The binder covered a largely helical surface of a NadR-like protein from Desulfovibrionaceae, where aromatic and aliphatic side chains lay among charged and polar ones. It was a nanobody of 118 residues, with three binding loops, CDR1 to CDR3, on a supporting framework.

Target: MPTRIVILGSESTGKTTLAIKLAEYFKVDFAKEYLREYFEMKNGILTIDDAIPIAMGQLENERLLEKKGYAPLICDTDIISSIVYSKYYFGKCPAWIEDQFSKRSRTHYLLCDIDVPWVADGQRDKPEKREHMQNLFLNELRARNMSFDIISGDIETRLEKSVSIISDL

Starting binder: QVQLVESGGGLVQAGGSLRLSCAASGSTDSILNMGWYRQAPGKERELVAAILVSDGLPYYADSVKGRFTISRDNAKNTVYLQMNSLKPEDTAVYYCAALRRRSAPYYWGQGTQVTVSS

Computed backbone of the complex, before any changes:
Amino acid sequence: MPTRIVILGSESTGKTTLAIKLAEYFKVDFAKEYLREYFEMKNGILTIDDAIPIAMGQLENERLLEKKGYAPLICDTDIISSIVYSKYYFGKCPAWIEDQFSKRSRTHYLLCDIDVPWVADGQRDKPEKREHMQNLFLNELRARNMSFDIISGDIETRLEKSVSIISDL
Amino acid sequence: QVQLVESGGGLVQAGGSLRLSCAASGSTDSILNMGWYRQAPGKERELVAAILVSDGLPYYADSVKGRFTISRDNAKNTVYLQMNSLKPEDTAVYYCAALRRRSAPYYWGQGTQVTVSS
Repeated sequence: MPTRIVILGSESTGKTTLAIKLAEYFKVDFAKEYLREYFEMKNGILTIDDAIPIAMGQLENERLLEKKGYAPLICDTDIISSIVYSKYYFGKCPAWIEDQFSKRSRTHYLLCDIDVPWVADGQRDKPEKREHMQNLFLNELRARNMSFDIISGDIETRLEKSVSIISDL
Repeated sequence: QVQLVESGGGLVQAGGSLRLSCAASGSTDSILNMGWYRQAPGKERELVAAILVSDGLPYYADSVKGRFTISRDNAKNTVYLQMNSLKPEDTAVYYCAALRRRSAPYYWGQGTQVTVSS
């Protein structure tokens, strides 16, 4: 089984940019964040009933890349985001999502730091919410004893560090 | 575009069984998962079961777990819902749904009526 490398972070932390650069470096494709696609389809109105379709879409994106034999498996987030966002917005997370998360193995998280400028684009939260959400991600990783590193700096620094970490796994 | 055609609904006695089918046609290569929703009179549409296209990982609502089984025939782009031990509470219109990657909305079938008499 390939090691799953998950880029994680709140909005406006450069997570997708890093995913693109890592995929280019390793000459693979990456599993895109499904929440963004789903959010656009629903015109930004989500309820707890959306948590399952979102999580299933994210899992499918990963599985398609696994079937292609990509190594490492680069993911722009994973279902830990479903857990964090469900708890934050709805106060609970469906048991099915928790069960699917508990079955994951060989995963390392790269948590993008909030040291990049916050940029308003109409879909992103305010800067203070970015910091709060980042803490929720960090707390979730620690509570579940997940393997992770915090990735800081400009994109070239982040890429260089991330490649070094992935090579040592 | 994706078109979904449901079949297999009908009237059945409580404790009986039905098998629903949903055939997908059109641009099916971007479908991430398929599933079944149901809507009883005066109620909101609810997700009943879904299955990942890639490996068949299922989800079931608590109300149907253990009684309903979702499966997929990859070669036919068809999803099945085997409904056993049916209860009057299962009476609803059952809709097939497909969720795509990228920007399309849900694709919905036209629905098939399931009526469970006591």

All structures and effects on binding came from computation, and none was tested by experiment. Residues are numbered sequentially along each chain, not by an antibody convention. Each step made one substitution in the incumbent, the best design so far.

## Step 1: A104K

Binder Ala104, in CDR3, only grazed target Met41. Under A104K, predicted binding was better, and the substitution was kept.

The lysine found no steady partner. Elsewhere, binder Asn33 packed against target Pro53 and hydrogen-bonded to its backbone, while binder Tyr37 bonded to target Asp50. Any benefit was probably indirect.

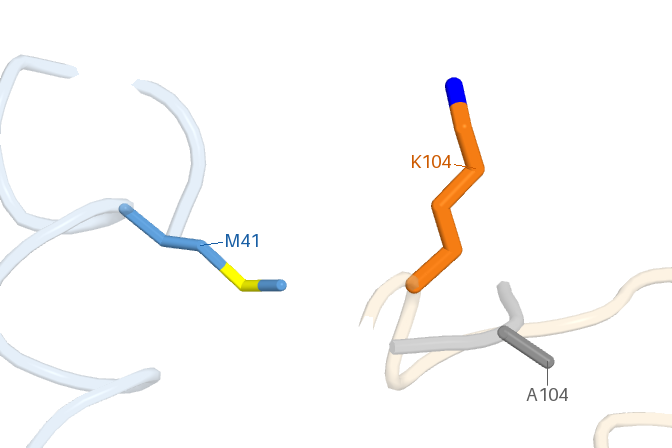
A104K near target Met41, with the old side chain in gray, the new one in orange and target residues in blue. Throughout, dashed lines are the polar contacts of just the one model drawn; only those that persist from model to model count as bonds in the text.

## Step 2: R101L

Arg101, in CDR3, lightly touched target Tyr34, Glu37, Asn61 and Leu64. R101L produced far looser predicted binding than the incumbent's.

The variant could not be placed reliably on the target. A long side chain that donates hydrogen bonds may suit this partly polar patch in a way leucine cannot.

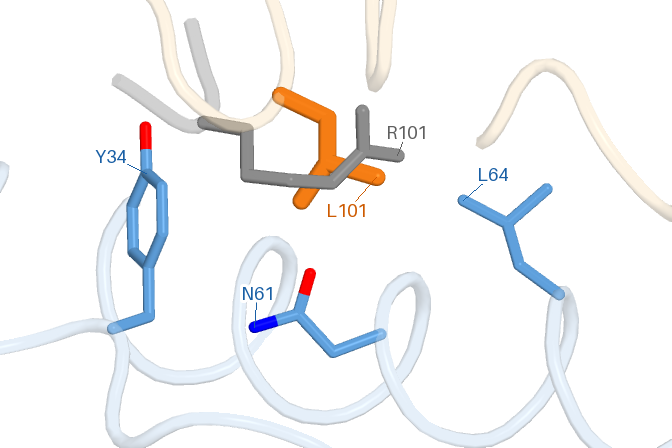
R101L with target Tyr34, Asn61 and Leu64.

## Step 3: P105Q

Pro105, in CDR3, rested against target Met41. With P105Q in place, modeled binding was stronger, and this became the incumbent.

Glutamine made no lasting contact, but binder Leu32 gained target Met56, and binder Lys104 gained target Tyr34 and Glu37. The contacts acquired in step 1 disappeared. Proline restricts the backbone, so its removal may have let the loop settle differently.

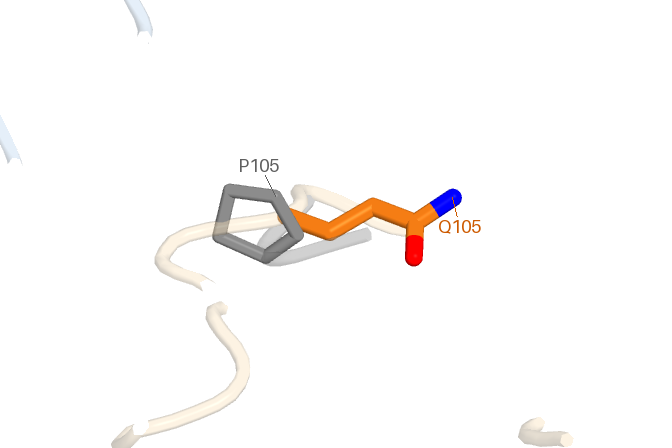
P105Q, with the old binder laid onto the new pose and no target residue close enough to draw.

## Step 4: S54A

Ser54, in CDR2, hydrogen-bonded to target Glu60. The binder bearing S54A was predicted to stick far worse than the incumbent.

Alanine merely brushed target Glu60 and Lys67, and binder Leu32 lost target Met56. Since alanine is serine without the hydroxyl, the missing bond to the carboxylate was the likely cause.

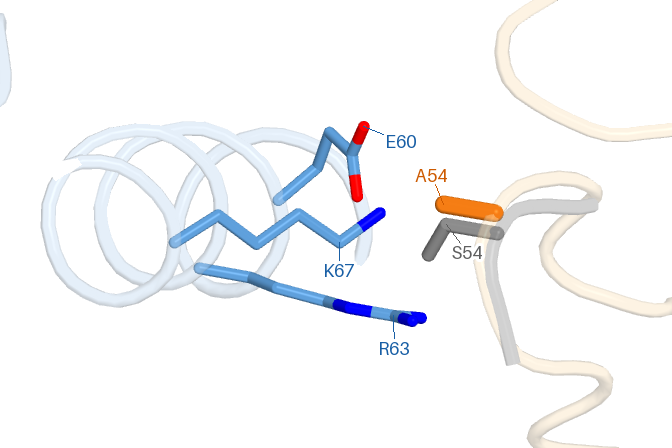
S54A with target Glu60, Arg63 and Lys67.

## Step 5: K104R

Binder Lys104 lay against target Tyr34, Glu37, Tyr38 and Met41, forming a salt bridge with Glu37. The K104R variant was expected to bind less tightly than the incumbent.

Arginine kept the bridge and bonded to the Tyr34 backbone. However, binder Tyr106 lost its packing and hydrogen bond with target Tyr38, and binder Leu32 lost target Met56. The bulkier group may have displaced useful neighbors.

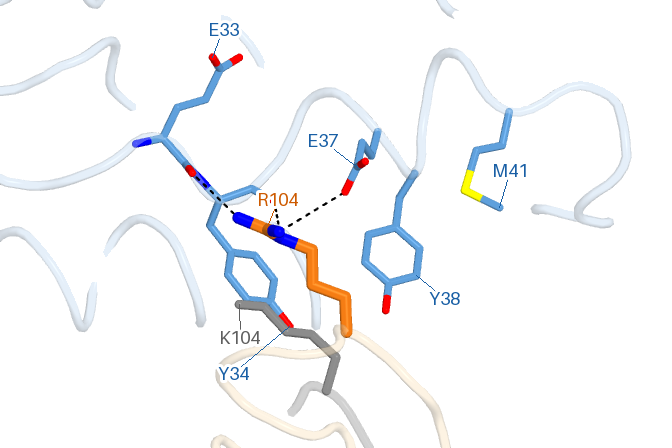
K104R with target Tyr34, Glu37, Tyr38 and Met41.

## Step 6: Y59E

Tyr59, at the end of CDR2, packed against target Ile52 and Trp96. Under Y59E, computed binding was far worse.

No dependable pose emerged. Glutamate removed a broad ring and brought a charge to two hydrophobic partners, which probably could not repay the cost of shedding its water.

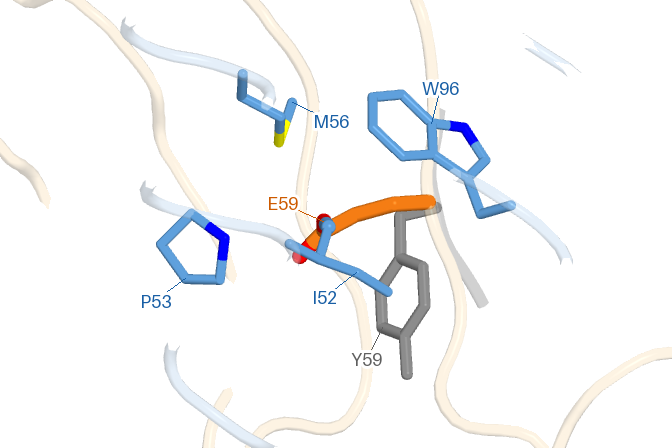
Y59E with target Ile52, Pro53, Met56 and Trp96.

## Step 7: L57Y

Leu57, in CDR2, sat against target Trp96 and Gln100. L57Y gave looser modeled binding than the incumbent's.

Tyrosine only skimmed those residues, along with target Met56 and Arg63. Binder Leu32 and Asn33 both left Met56, and the contacts gained in step 1 returned. The larger ring apparently fitted poorly and shifted the binder.

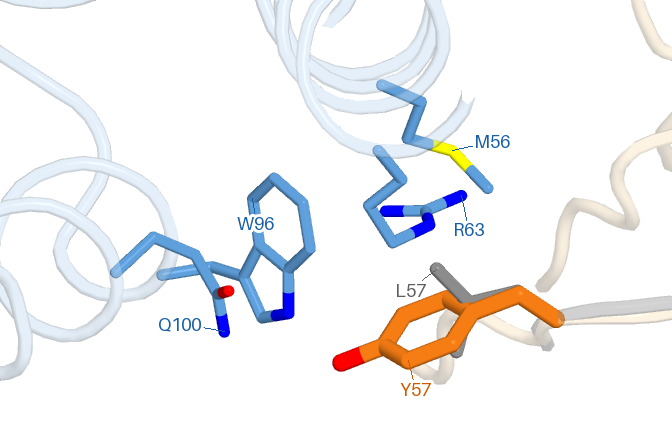
L57Y, with the old binder laid onto the new pose, near target Met56, Arg63, Trp96 and Gln100.

## Step 8: L99G

Leu99, in CDR3, contacted target Tyr38. With L99G in place, predicted binding was weaker than for the incumbent.

Glycine scarcely reached target Tyr34, and binder Leu32 lost target Met56 and Gly57. Binder Arg102 also approached the like charge of target Lys32. Removing the side chain probably sacrificed hydrophobic packing and loosened the loop.

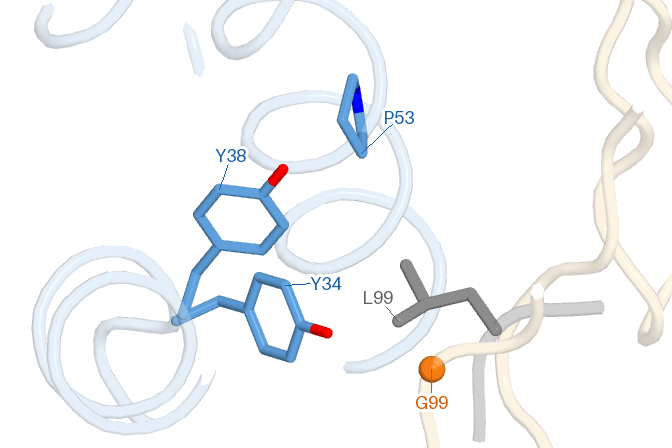
L99G with target Tyr34, Tyr38 and Pro53.

## Step 9: Y59R

Binder Tyr59, still against target Ile52 and Trp96, was changed to arginine. The binder bearing Y59R was predicted to hold the target far less well than the incumbent.

Its placement was uncertain. Both signs of charge had now fared badly here, suggesting a need for nonpolar surface.

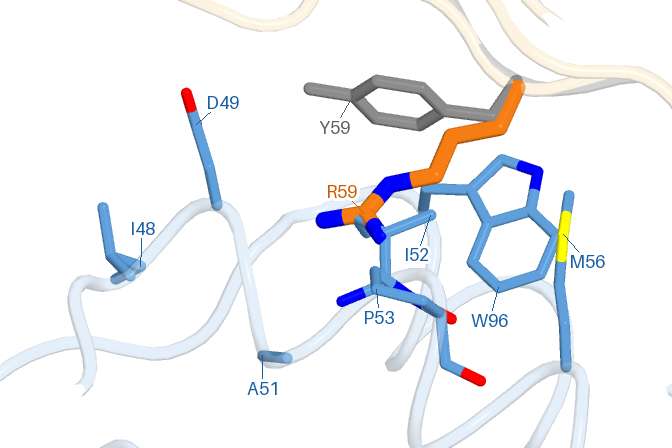
Y59R laid onto the earlier design's pose, with target residues including Ile52, Met56 and Trp96.

## Step 10: S103N

Ser103, in CDR3, had only marginal contact with target Met41. The S103N variant was expected to bind far less tightly than the incumbent.

Asparagine had no stable partner. Binder Lys104 left target Tyr34 and traded its salt bridge with target Glu37 for one with Glu40, while binder Leu32 lost target Met56. These changes hinted at altered loop shape, without fully explaining so large a loss.

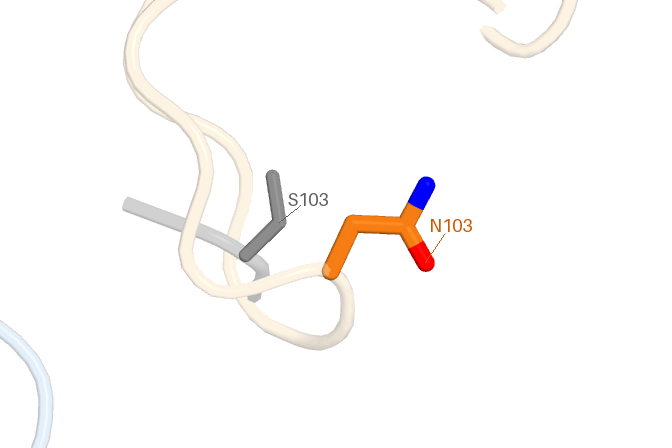
S103N, with no target residue close enough to draw.

## Step 11: K104A

Binder Lys104, salt-bridged to target Glu37 and touching Tyr34, Tyr38 and Met41, was returned to alanine. Under K104A, predicted binding was better, and the substitution was carried forward.

Alanine packed against Glu37 alone. The backbone of binder Arg100 bonded to target Tyr34, binder Arg101 gained target Glu60, and binder Tyr106 reached target Lys42. Lysine had been favored beside Pro105, but beside Gln105 alanine was, perhaps because it left its neighbors room. A substitution's value can depend on its background.

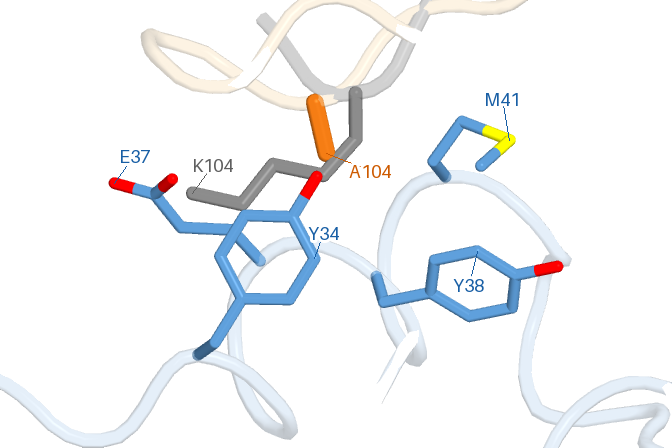
K104A with target Tyr34, Glu37, Tyr38 and Met41.

## Step 12: Y59V

Valine replaced binder Tyr59 at its contact with target Ile52 and Trp96. Y59V produced looser computed binding than the incumbent's.

Valine kept both partners and added target Met56, but framework Leu47 lost target Asp49, and binder Leu32 lost Met56. Nonpolar character seemed enough to preserve a pose, though the smaller side chain may have drawn the binder out of position.

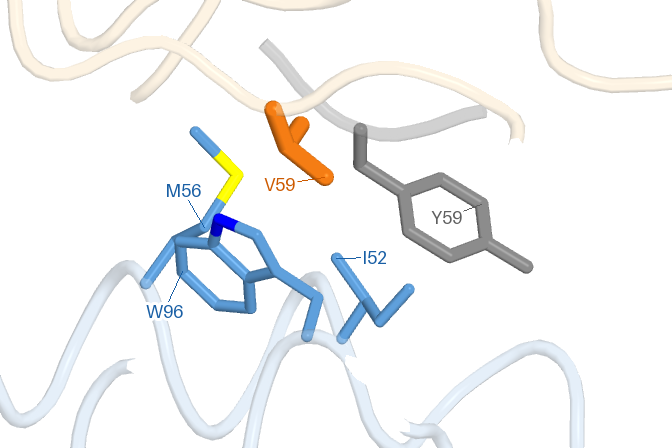
Y59V with target Ile52, Met56 and Trp96.

## Step 13: S103D

Binder Ser103 now just brushed target Glu37. With S103D in place, modeled binding was weaker than for the incumbent.

Aspartate made no persistent contact. Binder Arg100 lost its bond to target Tyr34, Arg101 left target Glu60, and Leu32 left target Met56. Repulsion from Glu37 was possible, but neutral asparagine had also done poorly, so the loop may simply favor serine's small size.

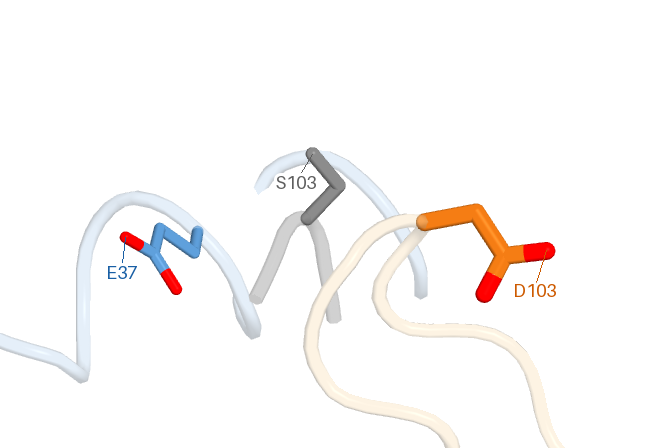
S103D near target Glu37.

## Step 14: N33L

Asn33, in CDR1, lay against target Met56. The binder bearing N33L was predicted to stick about as well as the incumbent, which was retained.

Leucine touched both Met56 and target Pro53, but binder Leu32 lost Met56. Binder Arg101 gave up its hydrogen bond to target Asn61 and gained a salt bridge with Glu60. Gains and losses plausibly canceled.

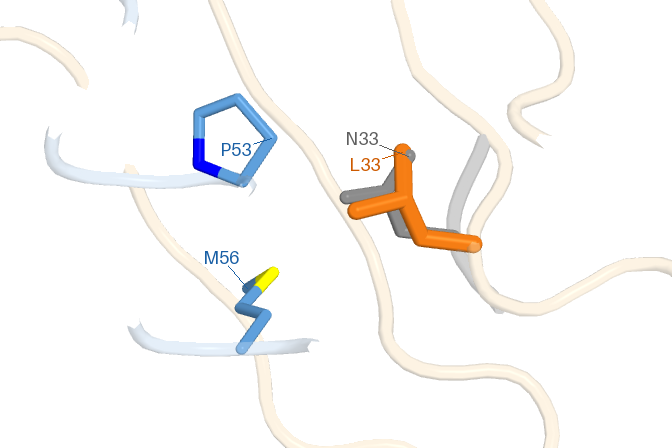
N33L with target Pro53 and Met56.

## Step 15: L99I

Binder Leu99 now packed against target Tyr34, Tyr38 and Pro53. The L99I variant was expected to bind about as well as the incumbent, and was not adopted.

Isoleucine kept only Pro53, but binder Ala104 took up target Tyr38 and the backbone of binder Arg101 bonded to target Tyr34. Taken with the glycine result, this suggested that hydrophobic bulk mattered more than exact branching.

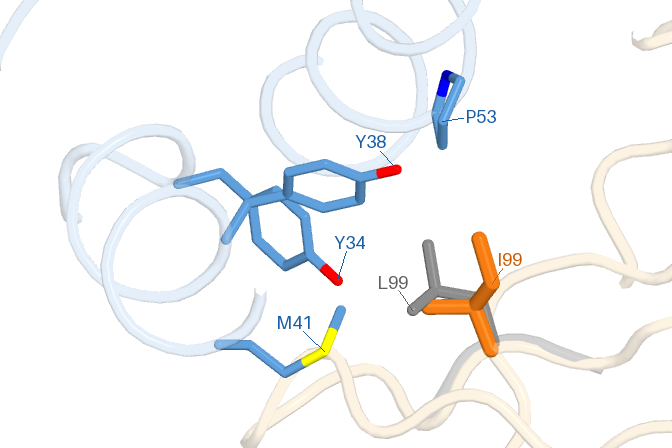
L99I with target Tyr34, Tyr38, Met41 and Pro53.

## Step 16: R100N

Arg100, in CDR3, hydrogen-bonded through its backbone to target Tyr34. Under R100N, predicted binding was essentially unaffected, and the incumbent stayed.

Asparagine held no steady contact, but the backbone of neighboring Arg101 bonded to Tyr34 instead. The arginine side chain at position 100 therefore seemed dispensable.

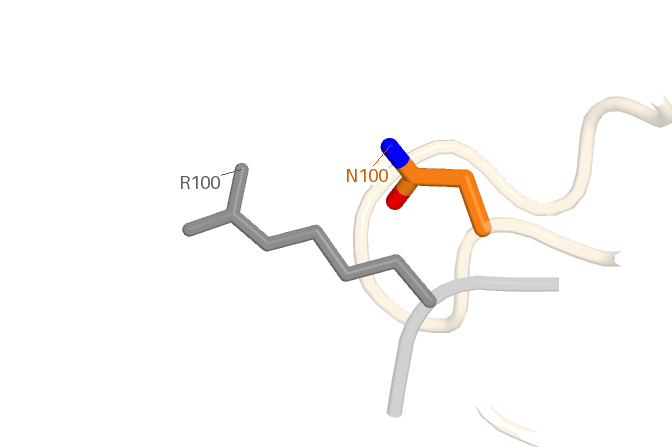
R100N, with no target residue close enough to draw.

## Step 17: Y59N

Binder Tyr59, resting on target Ile52 and Trp96, was exchanged for asparagine. Y59N gave far looser predicted binding than the incumbent's.

There was no trustworthy pose. A neutral amide had fared like the charged groups, pointing to lost hydrophobic packing as the shared problem.

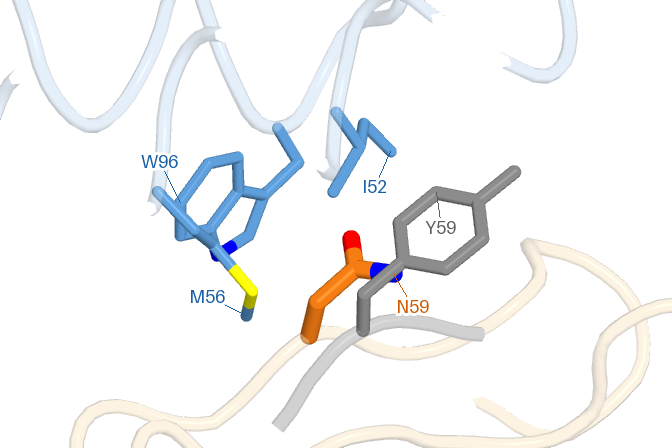
Y59N with target Ile52, Met56 and Trp96.

## Step 18: R102N

Arg102, in CDR3, made slight contact with target Glu37. With R102N in place, computed binding was weaker than for the incumbent.

Asparagine packed against target Tyr34 and bonded to it through the backbone. Binder Arg101 lost its bond to target Asn61 and swapped packing on Glu60 for a salt bridge, while binder Leu32 lost target Met56. The new contacts may have come at the expense of the wider fit.

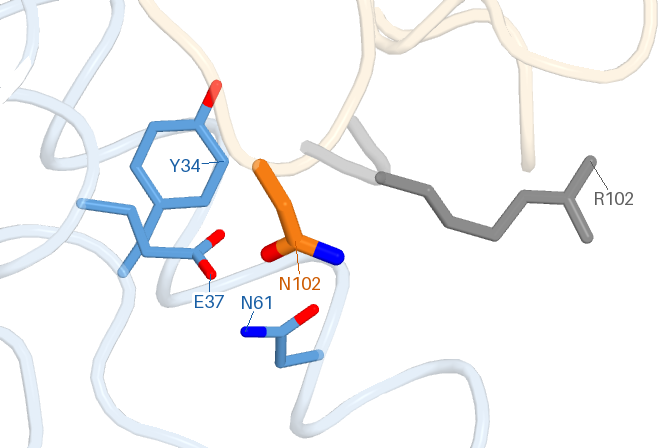
R102N with target Tyr34, Glu37 and Asn61.

## The resulting design

The best design came from step 11: QVQLVESGGGLVQAGGSLRLSCAASGSTDSILNMGWYRQAPGKERELVAAILVSDGLPYYADSVKGRFTISRDNAKNTVYLQMNSLKPEDTAVYYCAALRRRSAQYYWGQGTQVTVSS

Because K104A reversed A104K, it differed from the start only by P105Q. That substitution alone gave far better predicted binding, with a confidently modeled interface, although Gln105 itself had no steady target contact.

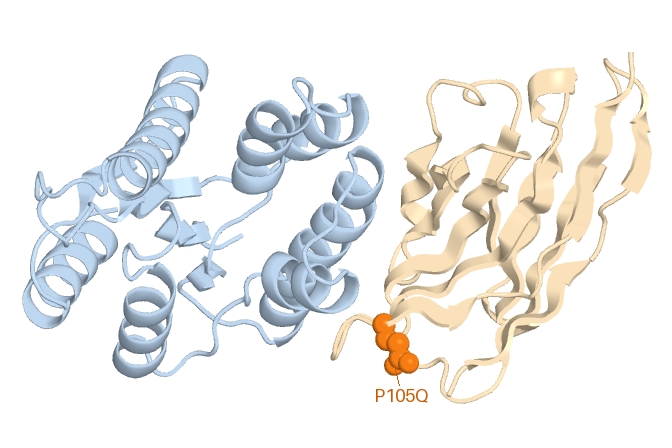
The whole final complex, with the target in pale blue, the binder in pale orange and the side chain that differs from the start as orange spheres.

## What this target wants

The predictions favored a hydrophobic core: binder Tyr59 against target Ile52 and Trp96, Leu57 against target Trp96 and Gln100, and leucine or isoleucine at binder position 99 near target Pro53. Binder Leu32 on target Met56 and Tyr106 on target Tyr38 accompanied the best fit, though neither was substituted. Most poorer variants with a reliable pose lost the Leu32 contact, but so did the neutral N33L.

Around this core, the models favored the hydroxyl of binder Ser54 for target Glu60, and binder Arg101 near target Glu60 and Asn61. In CDR3 they preferred Arg102, a small Ser103, and Ala104 paired with Gln105. Binder positions 33 and 100 each tolerated the replacement tried.

The predictions argued against charged or small side chains at binder position 59, tyrosine at 57, glycine at 99, and removal of the polar groups at 54 or 101. They also cautioned against judging a substitution by its own contacts, since a new bond in CDR3 could coincide with a poorer fit elsewhere.